The target is molybdopterin-guanine dinucleotide biosynthesis protein B from an unclassified Candidatus Altiarchaeales archaeon, possibly just one domain of it. The site spans several strands and their flanking loops and helices, and faces a 63-residue minibinder with two helices and two strands.

Target sequence: MIIGVYGEKDSGKTTLVERLVRGLVKKDYRVGTIKHIHYDDFSVDTEGRDTWKHKNSGASIVVSSAPNETAFIFKCGLEFDAILENLDKFDLDIIIVEGYKKENIDKILVGEGKEEPNTIFKYKDNLDDILEYIESNVRKDHVVVRVNNKKIPLSKFPEDMVKNTILGLISSLKGAGGLEEVEVKISV

Starting binder: MSEEKADAVIDALAEVFREERIRPRIEVLEGEDDGEFDVIFHVRDPSDEVERRLLEAAERILS

The predicted pose of the binder on its target:
């Protein structure tokens, strides 16, 4: 699922995105974000970094350590569409896009402004309503199938069939109680 | 860096995250110039081994 957040400068777009990400991550959704940034707003590689590991890498990977989180920064010259294609490799449930109001995606207007096409919400005191909408429209993949390392897209019915068949077989094995995650690799 | 190399690096990082059972928070930032992107993987309290594996996976391809 892709959802945009747009509005005028200083309308609270970033605050809404942060609230959405926190709410969705708390519920174990896999969330990605896309944002346009000005260089004055970004300083991740100037604090708490282990720069010796990347001195000769041509700025391809940079590590920045914070008290509770480490950022691994991959600096790339990929086009926007190529970035979206590569994000599919991480099985994200939702991508939240800040800005890009002209894109043909469902979007949330923050603040006062002209409503763009595909605006599905105006943000006010309705954060919970927005989260409920996202949860009812986002499809968590319960099953990931890879053939020769390539993800095979599954609709609801094939996904349920694979899930029920594999769990039926595995649940009969010794030590297979209390399953939270099952991984099956088959070499042919 | 070519698009092919960038794609290969992302494949390698995704494989390490999957093997280590880590779900990073992913943030993509477009810089001041259109078409320049940073992909940021936020990992909570990575072990030294995880950090090493991620860096080695990328460096193998970029060298």
């Amino acid at each position: 699922m892709i959802i945009g957040v747009y509005g005028e400068k200083d309308s609270g777009k970033t605050t809404l995105v942060e609230r959405l990400v926190r709410g969705l991550v708390k519920k174990d959704y896999r969330v990605g974000t896309i944002k346009h940034i000005h260089y004055d707003d970004f300083s991740v590689d100037t604090e708490g970094r282990d720069t010796w590991k990347h001195k000769n890498s041509g700025a391809s990977i940079v590590v920045s350590s914070a008290p509770n989180e480490t950022a691994f920064i991959f600096k790339c010259g990929l086009e926007f569409d190529a970035i979206l294609e590569n994000l599919d490799k991480f099985d994200l449930d939702i991508i939240i896009v800040e800005g890009y109001k002209k894109e043909n995606i469902d979007k949330i207007l923050v603040g006062e402004g002209k409503e763009e096409p595909n605006t599905i919400f105006k943000y006010k005191d309705n954060l919970d309503d927005i989260l409920e909408y996202i949860e009812s429209n986002v499809r968590k993949d319960h099953v990931v199938v890879r053939v020769n390392n390539k993800k095979i897209p599954l609709s609801k019915f094939p996904e349920d069939m694979v899930k029920n068949t594999i769990l039926g077989l595995i649940s009969s094995l010794k030590g297979a109680g209390g399953l939270e995650e099952v991984e099956v690799k088959i070499s042919v | 860096m070519s698009e092919e190399k960038a794609d290969a690096v992302i494949d390698a990082l995704a494989e390490v995250f999957r093997e280590e059972r880590i779900r990073p928070r992913i943030e993509v930032l477009e810089g001041e110039d259109d078409g320049e992107f940073d992909v940021i993987f936020h990992v909570r309290d990575p072990s030294d081994e995880v950090e090493r594996r991620l860096l080695e996976a990328a460096e193998r391809i970029l060298s």

All structures here are computer models, and every effect on binding is predicted from them rather than measured. Each variant mutates the binder and is compared with the baseline, the best design so far.

## Variant 1: first helix

Binder D7 hydrogen-bonds to target N86 and forms a salt bridge with K89, while binder R18 lies near the like-charged target R146. What do D7→R and R18→K do?

Result: The variant scores above the start and becomes the baseline. R7 pairs with target E85 and rests against N86, and K18 has no steady contact. Either the new pairing or relief of charge repulsion could be responsible.

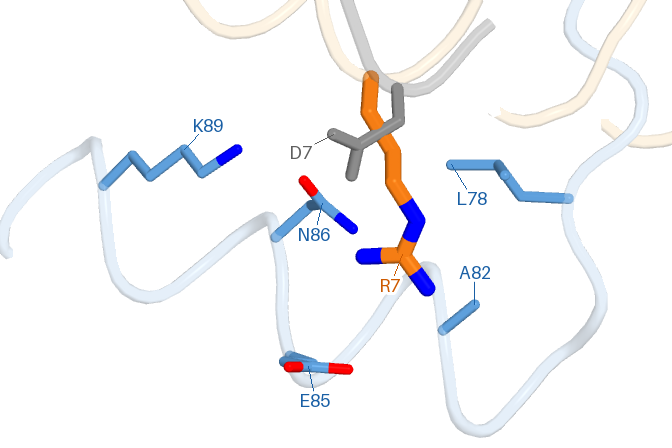
D7→R near target E85, N86 and K89, with the old side chain gray, the new one orange and target residues blue. Only one of the repeated predictions is pictured each time, with dashes for its possible hydrogen bonds; a bond that most other predictions lack is treated as absent in the text.

## Variant 2: second strand

Binder F37 lies against target E79, F80 and Y100. How does F37→V fare?

Result: It scores far below the baseline. V37 makes a backbone hydrogen bond with target C76 but loses the ring's packing. Valine is probably too small to fill this space.

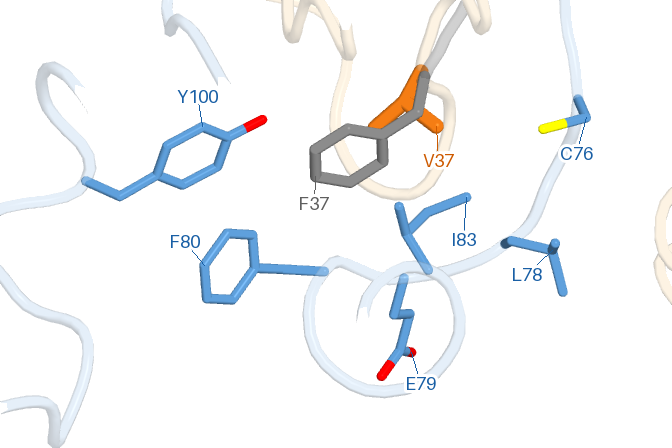
F37→V near target E79, F80 and Y100.

## Variant 3: position 7

Binder R7 pairs with target E85 and touches N86. What happens with R7→F?

Result: The two score about level, and R7 stays. In a shifted pose, F7 meets target L78 and N86, and its backbone bonds to K89. The salt bridge seems replaceable, perhaps because nonpolar packing compensates.

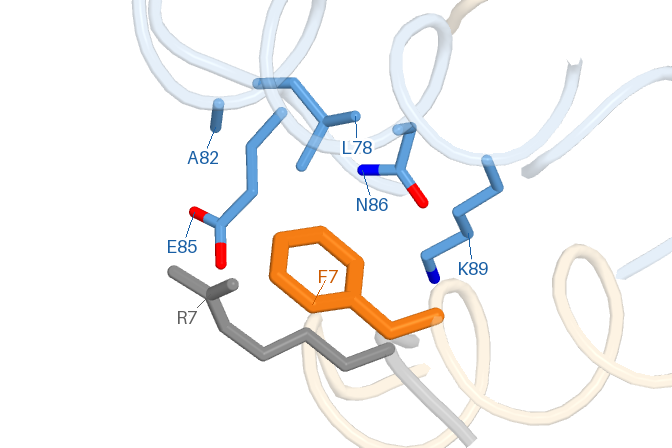
R7→F near target L78, E85, N86 and K89.

## Variant 4: strand and loop

Binder E30 touches target H36 and shares a backbone bond with I37, while binder R44 only grazes target N68 and E69. What follows from E30→Y and R44→T?

Result: This pair scores below the baseline. Y30 adds a backbone bond to target K35 and contact with Y100, and T44 remains marginal. Binder F37 and A58 each lose a contact, but the cause of the drop is unclear.

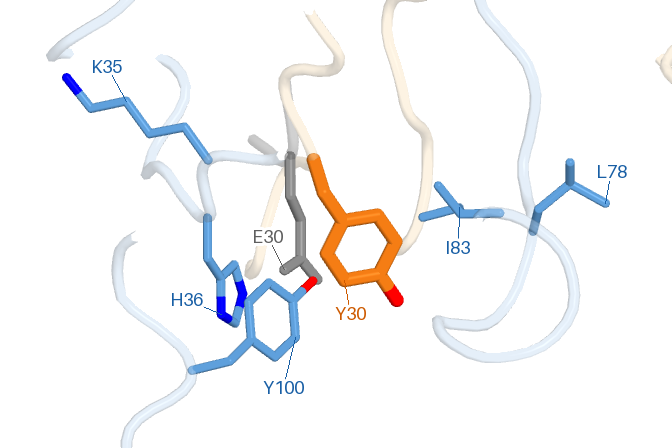
E30→Y near target K35, H36 and Y100.

## Variant 5: positions 9 and 29

Binder V9 touches target F74, and binder L29 touches target I37. How do V9→L and L29→I compare?

Result: The variant falls far below the baseline, with no reliable placement on the target. Both mutations preserve hydrophobicity, so extra bulk or altered branching may be the problem.

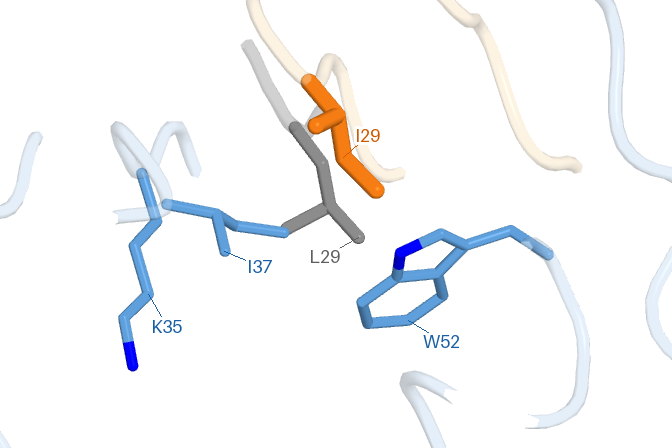
L29→I overlaid on the baseline pose, near target K35, I37 and W52.

## Variant 6: both strands

Binder E30 contacts target H36 and I37, whereas binder E36 has no steady partner. What do E30→P and E36→L bring?

Result: The score is essentially unchanged, and neither is kept. P30 still touches target H36 but, lacking an amide hydrogen, loses the backbone bond to I37. L36 settles against target G77, L78 and E79, possibly offsetting that loss.

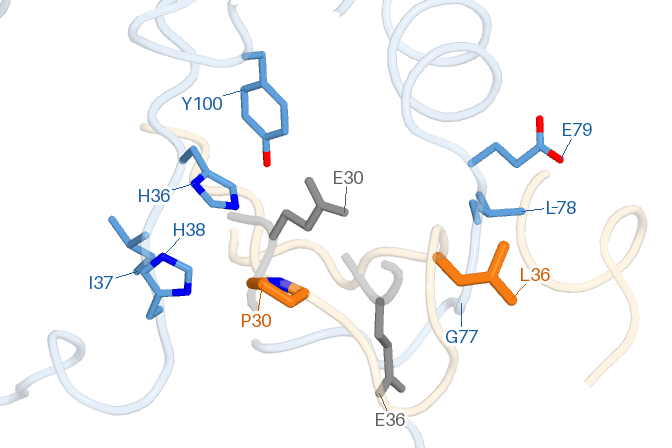
E30→P and E36→L near target H36, I37, G77, L78 and E79.

## Variant 7: first strand

Binder L29 rests on target I37, and binder E30 contacts target H36 and I37. What comes of L29→Y with E30→D?

Result: The variant scores above the baseline, and both mutations carry forward. The pose shifts, and Y29 spreads across target K35, I37 and F42. D30 makes backbone bonds to target K35 and I37, touches H36 and I83, and hydrogen-bonds to Y100. A broader ring and a shorter acid may seat the strand better, though their contributions cannot be separated.

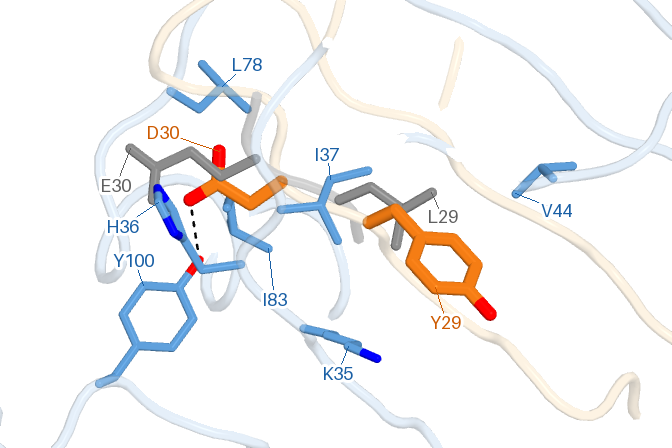
L29→Y and E30→D near target K35, H36, I37, I83 and Y100.

## Variant 8: positions 27 and 37

Binder E27 brushes target T33. Binder F37 now lies against target F74, C76 and L78, with a backbone bond to F74. What about E27→L and F37→E?

Result: The score drops far below the baseline, and no dependable complex emerges. Putting a charge among nonpolar neighbours at position 37 is the likelier cause, given that valine also fares poorly there.

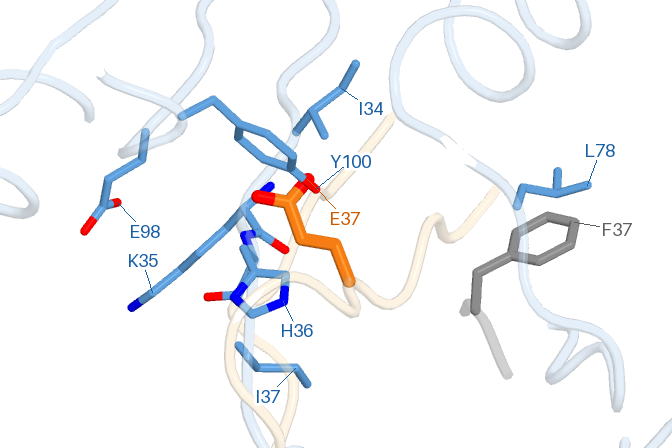
F37→E overlaid on the baseline pose, near target I34, H36, L78 and Y100.

## Variant 9: positions 27 and 41

Binder E27 has little contact with target T33, while binder F41 touches target F72 and F90 and bonds to the T70 backbone. How do E27→Q and F41→I fare?

Result: Together they score far below the baseline, leaving the binder's position uncertain. Isoleucine may not replace a ring within this aromatic cluster, although E27→Q could contribute.

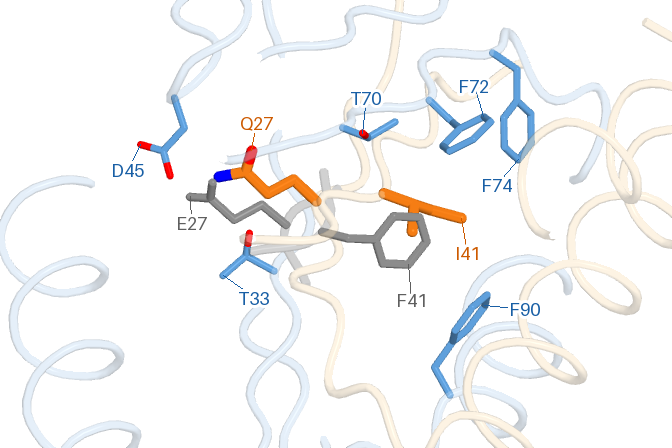
F41→I and E27→Q near target T33, F72 and F90.

## Variant 10: positions 30 and 43

Binder D30 bonds to target K35, I37 and Y100, and binder V43 to the backbone of target N68. What happens with D30→E and V43→I?

Result: The variant lands far below the baseline, in a shifted pose. E30 gains a hydrogen bond to target H36 but loses K35, I83 and Y100. I43 bonds to target T70 and touches F72. Either lengthened side chain might disturb the strand alignment.

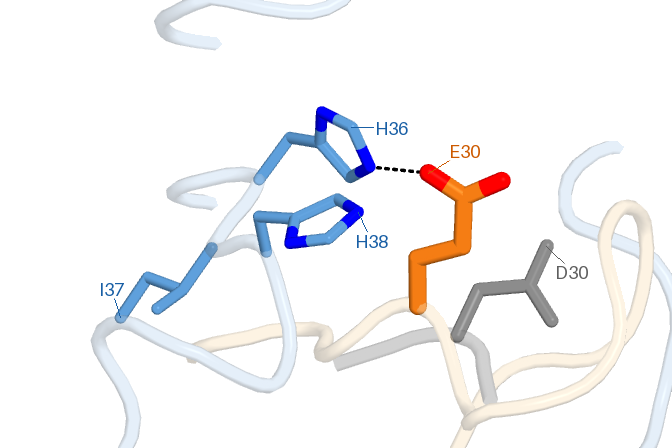
D30→E near target H36, I37 and H38, with the old binder overlaid on the new pose.

## Variant 11: both helices

Binder I10 nestles among target F74, N86 and F90, and binder L55 touches target V63. What do I10→T and L55→M do?

Result: They score far below the baseline, without a trustworthy pose. Smaller, polar threonine plausibly leaves the space between the two target rings underfilled, but M55 may share the blame.

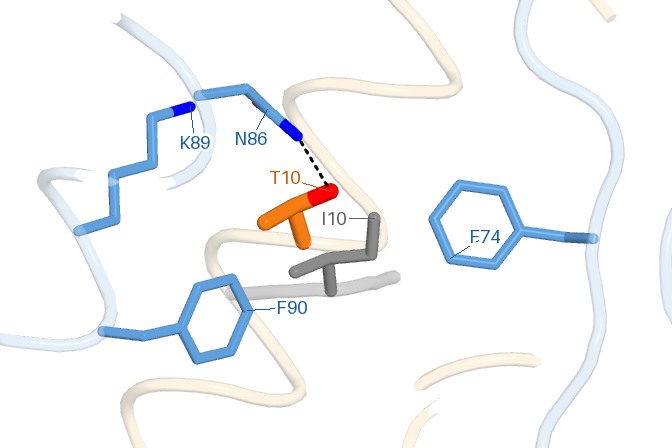
I10→T near target F74, N86 and F90.

## Variant 12: positions 18 and 41

In this baseline, binder K18 forms a salt bridge with target E183, and binder F41 lies against target F72 and F90. What follows from K18→L and F41→L?

Result: The variant scores far below the baseline and cannot be placed with confidence. Losing the ring may matter, as with isoleucine, but the charge pair is removed too.

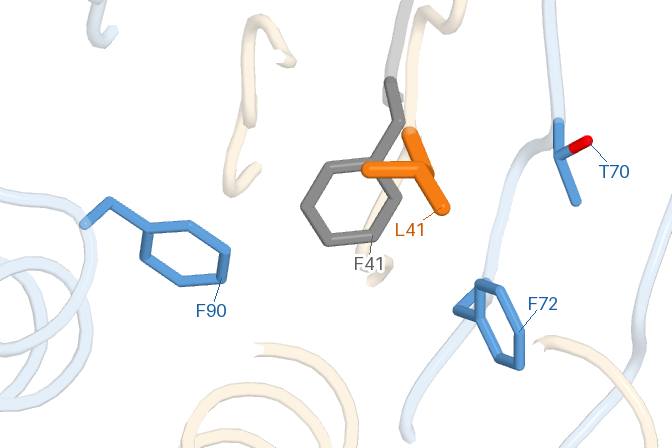
F41→L overlaid on the baseline pose, near target T70, F72 and F90.

## Variant 13: position 31

Binder G31, at the end of the first strand, scarcely reaches target I37. How does G31→F compare?

Result: It scores above the baseline and replaces it. F31 lies against target I37, while binder E32 gains a hydrogen bond to target H36 and binder D33 one to the backbone of target Y39. The ring probably covers exposed nonpolar surface, and replacing flexible glycine may steady the following loop.

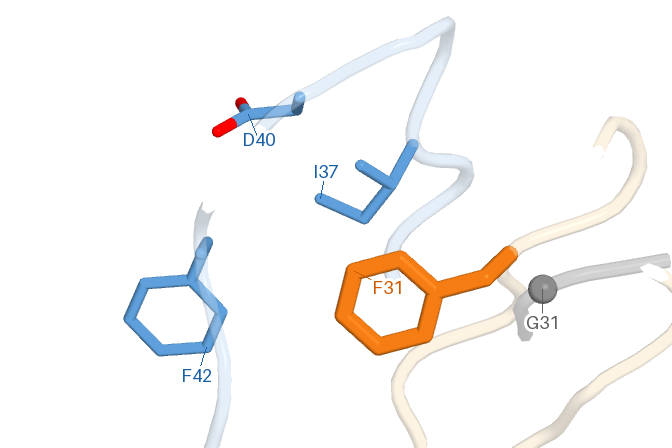
G31→F near target I37, D40 and F42.

## Variant 14: positions 30 and 41

Binder D30 contacts target K35, H36, I37, I83 and Y100, and binder F41 touches target F72 and F90. What happens when D30→E accompanies F41→L?

Result: The pair scores far below the baseline. E30 keeps its hydrogen bonds but loses packing with target I83 and Y100. As the pose shifts, L41 touches target F74 and F90, and its backbone bond moves from T70 to F72. This slip may be costly, though neither mutation is isolated.

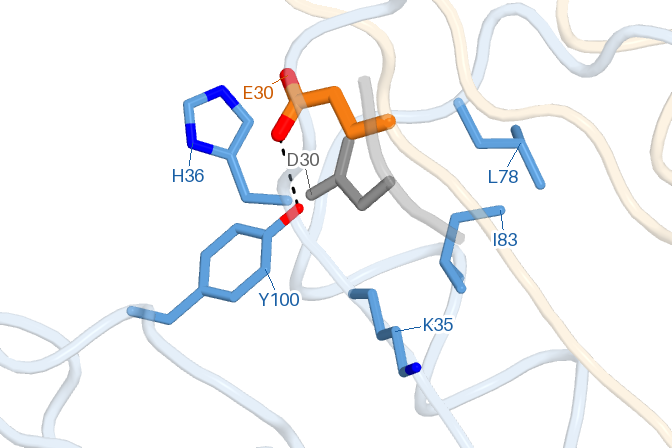
D30→E near target K35, H36, I83 and Y100.

## Variant 15: positions 3 and 37

Binder E3 and F37 both touch target C76 and L78, and F37 also contacts target F74. What do E3→R and F37→E yield?

Result: The score is far below the baseline. In a shifted pose, R3 forms a salt bridge with target E79, and E37 bonds to the backbones of target C76 and L78 but leaves F74. These polar contacts apparently cannot make up for the missing ring.

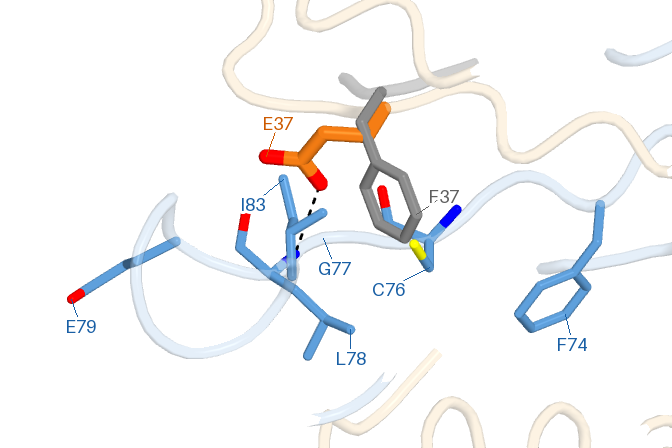
F37→E near target F74, C76, L78 and I83.

## Variant 16: positions 10 and 17

Binder I10 touches target F74, N86 and F90, and binder F17 also meets target F90. How do I10→V and F17→D fare?

Result: This variant scores far below the baseline, with no settled binding arrangement. Both mutations strip nonpolar surface from around target F90, and D17 adds a charge there, so either could be the cause.

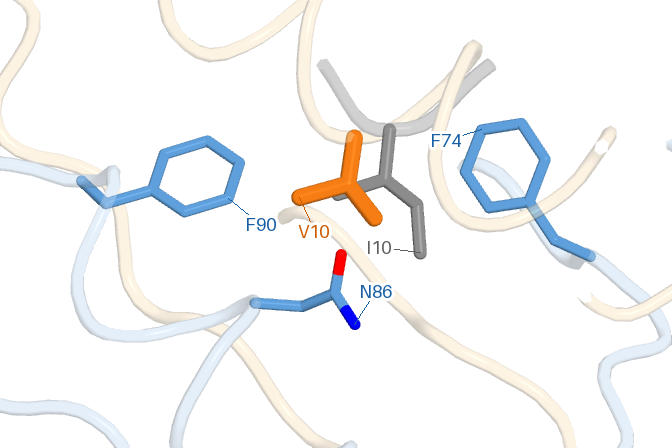
I10→V near target F74, N86 and F90.

## Variant 17: positions 28 and 59

Binder V28 bonds to the backbones of target T33 and K35, with its side chain among I34, I83 and L87. Binder E59 just skims target H54. What comes of V28→D and E59→T?

Result: They score far below the baseline, and the docking is unreliable. Burying aspartate in a hydrophobic pocket seems a likelier explanation than the peripheral change at position 59.

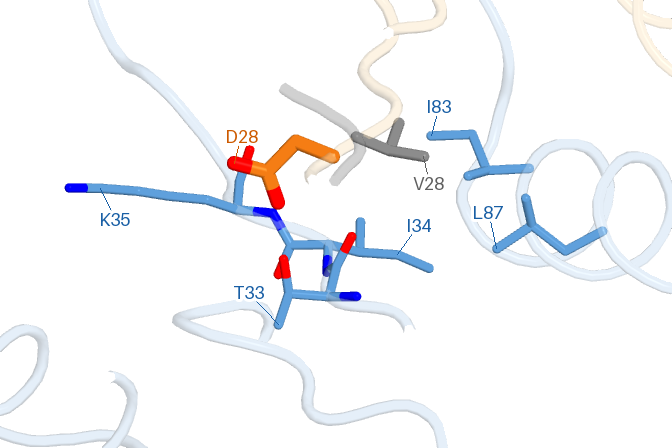
V28→D overlaid on the baseline pose, near target I34, I83 and L87.

## Variant 18: positions 14 and 35

Binder A14 touches target K89 and F90, and binder G35 makes backbone bonds with target C76 and G77. What do A14→I and G35→A do?

Result: The variant scores below the baseline. Both residues keep their partners, but binder R7, D45 and E51 lose contacts with target N86, N68 and S65, respectively. Added bulk may nudge the binder, though the local contacts offer no clear explanation.

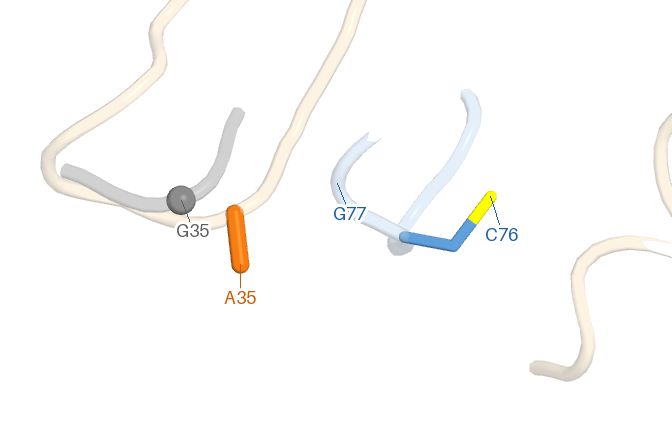
G35→A near target C76 and G77.

## The final design

The best design is variant 13, carrying D7→R, R18→K, L29→Y, E30→D and G31→F. It scores far above the start, and its interface is predicted with confidence.

Final binder: MSEEKARAVIDALAEVFKEERIRPRIEVYDFEDDGEFDVIFHVRDPSDEVERRLLEAAERILS

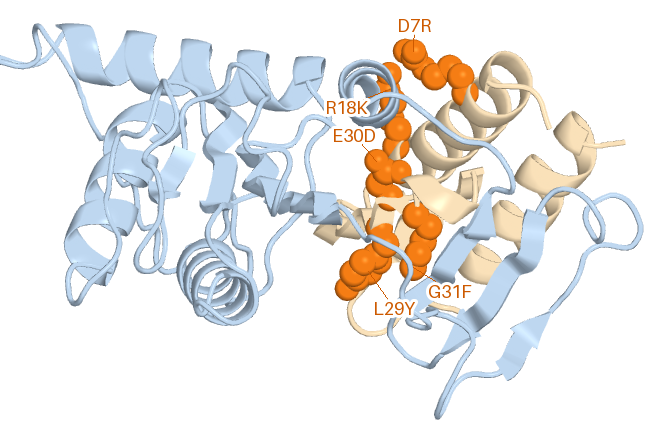
The whole final complex, with the target pale blue, the binder pale orange and side chains that differ from the start as orange spheres.

## What this target wants

The predictions favor a binder that pairs its backbone with two stretches of the target, V31 to I37 and N68 to G77, and fills the nonpolar surface between them. Binder F37 has the clearest support, as a large ring against target F74, C76 and L78. Paired mutations also suggest keeping binder F41 against target F72 and F90, binder I10 and F17 around target F90, and binder V28 among target I34, I83 and L87.

Along the first strand, the models favor binder F31 over target I37, and Y29 together with the short acid D30, which bonds to target Y100. Position 7 is more forgiving, with arginine and phenylalanine scoring alike.

The predictions argue against shrinking the hydrophobic anchors or making them polar or charged, and more tentatively against enlarging binder A14 and G35 together. Even conservative swaps can score poorly here, and an added salt bridge does not appear to replace lost packing.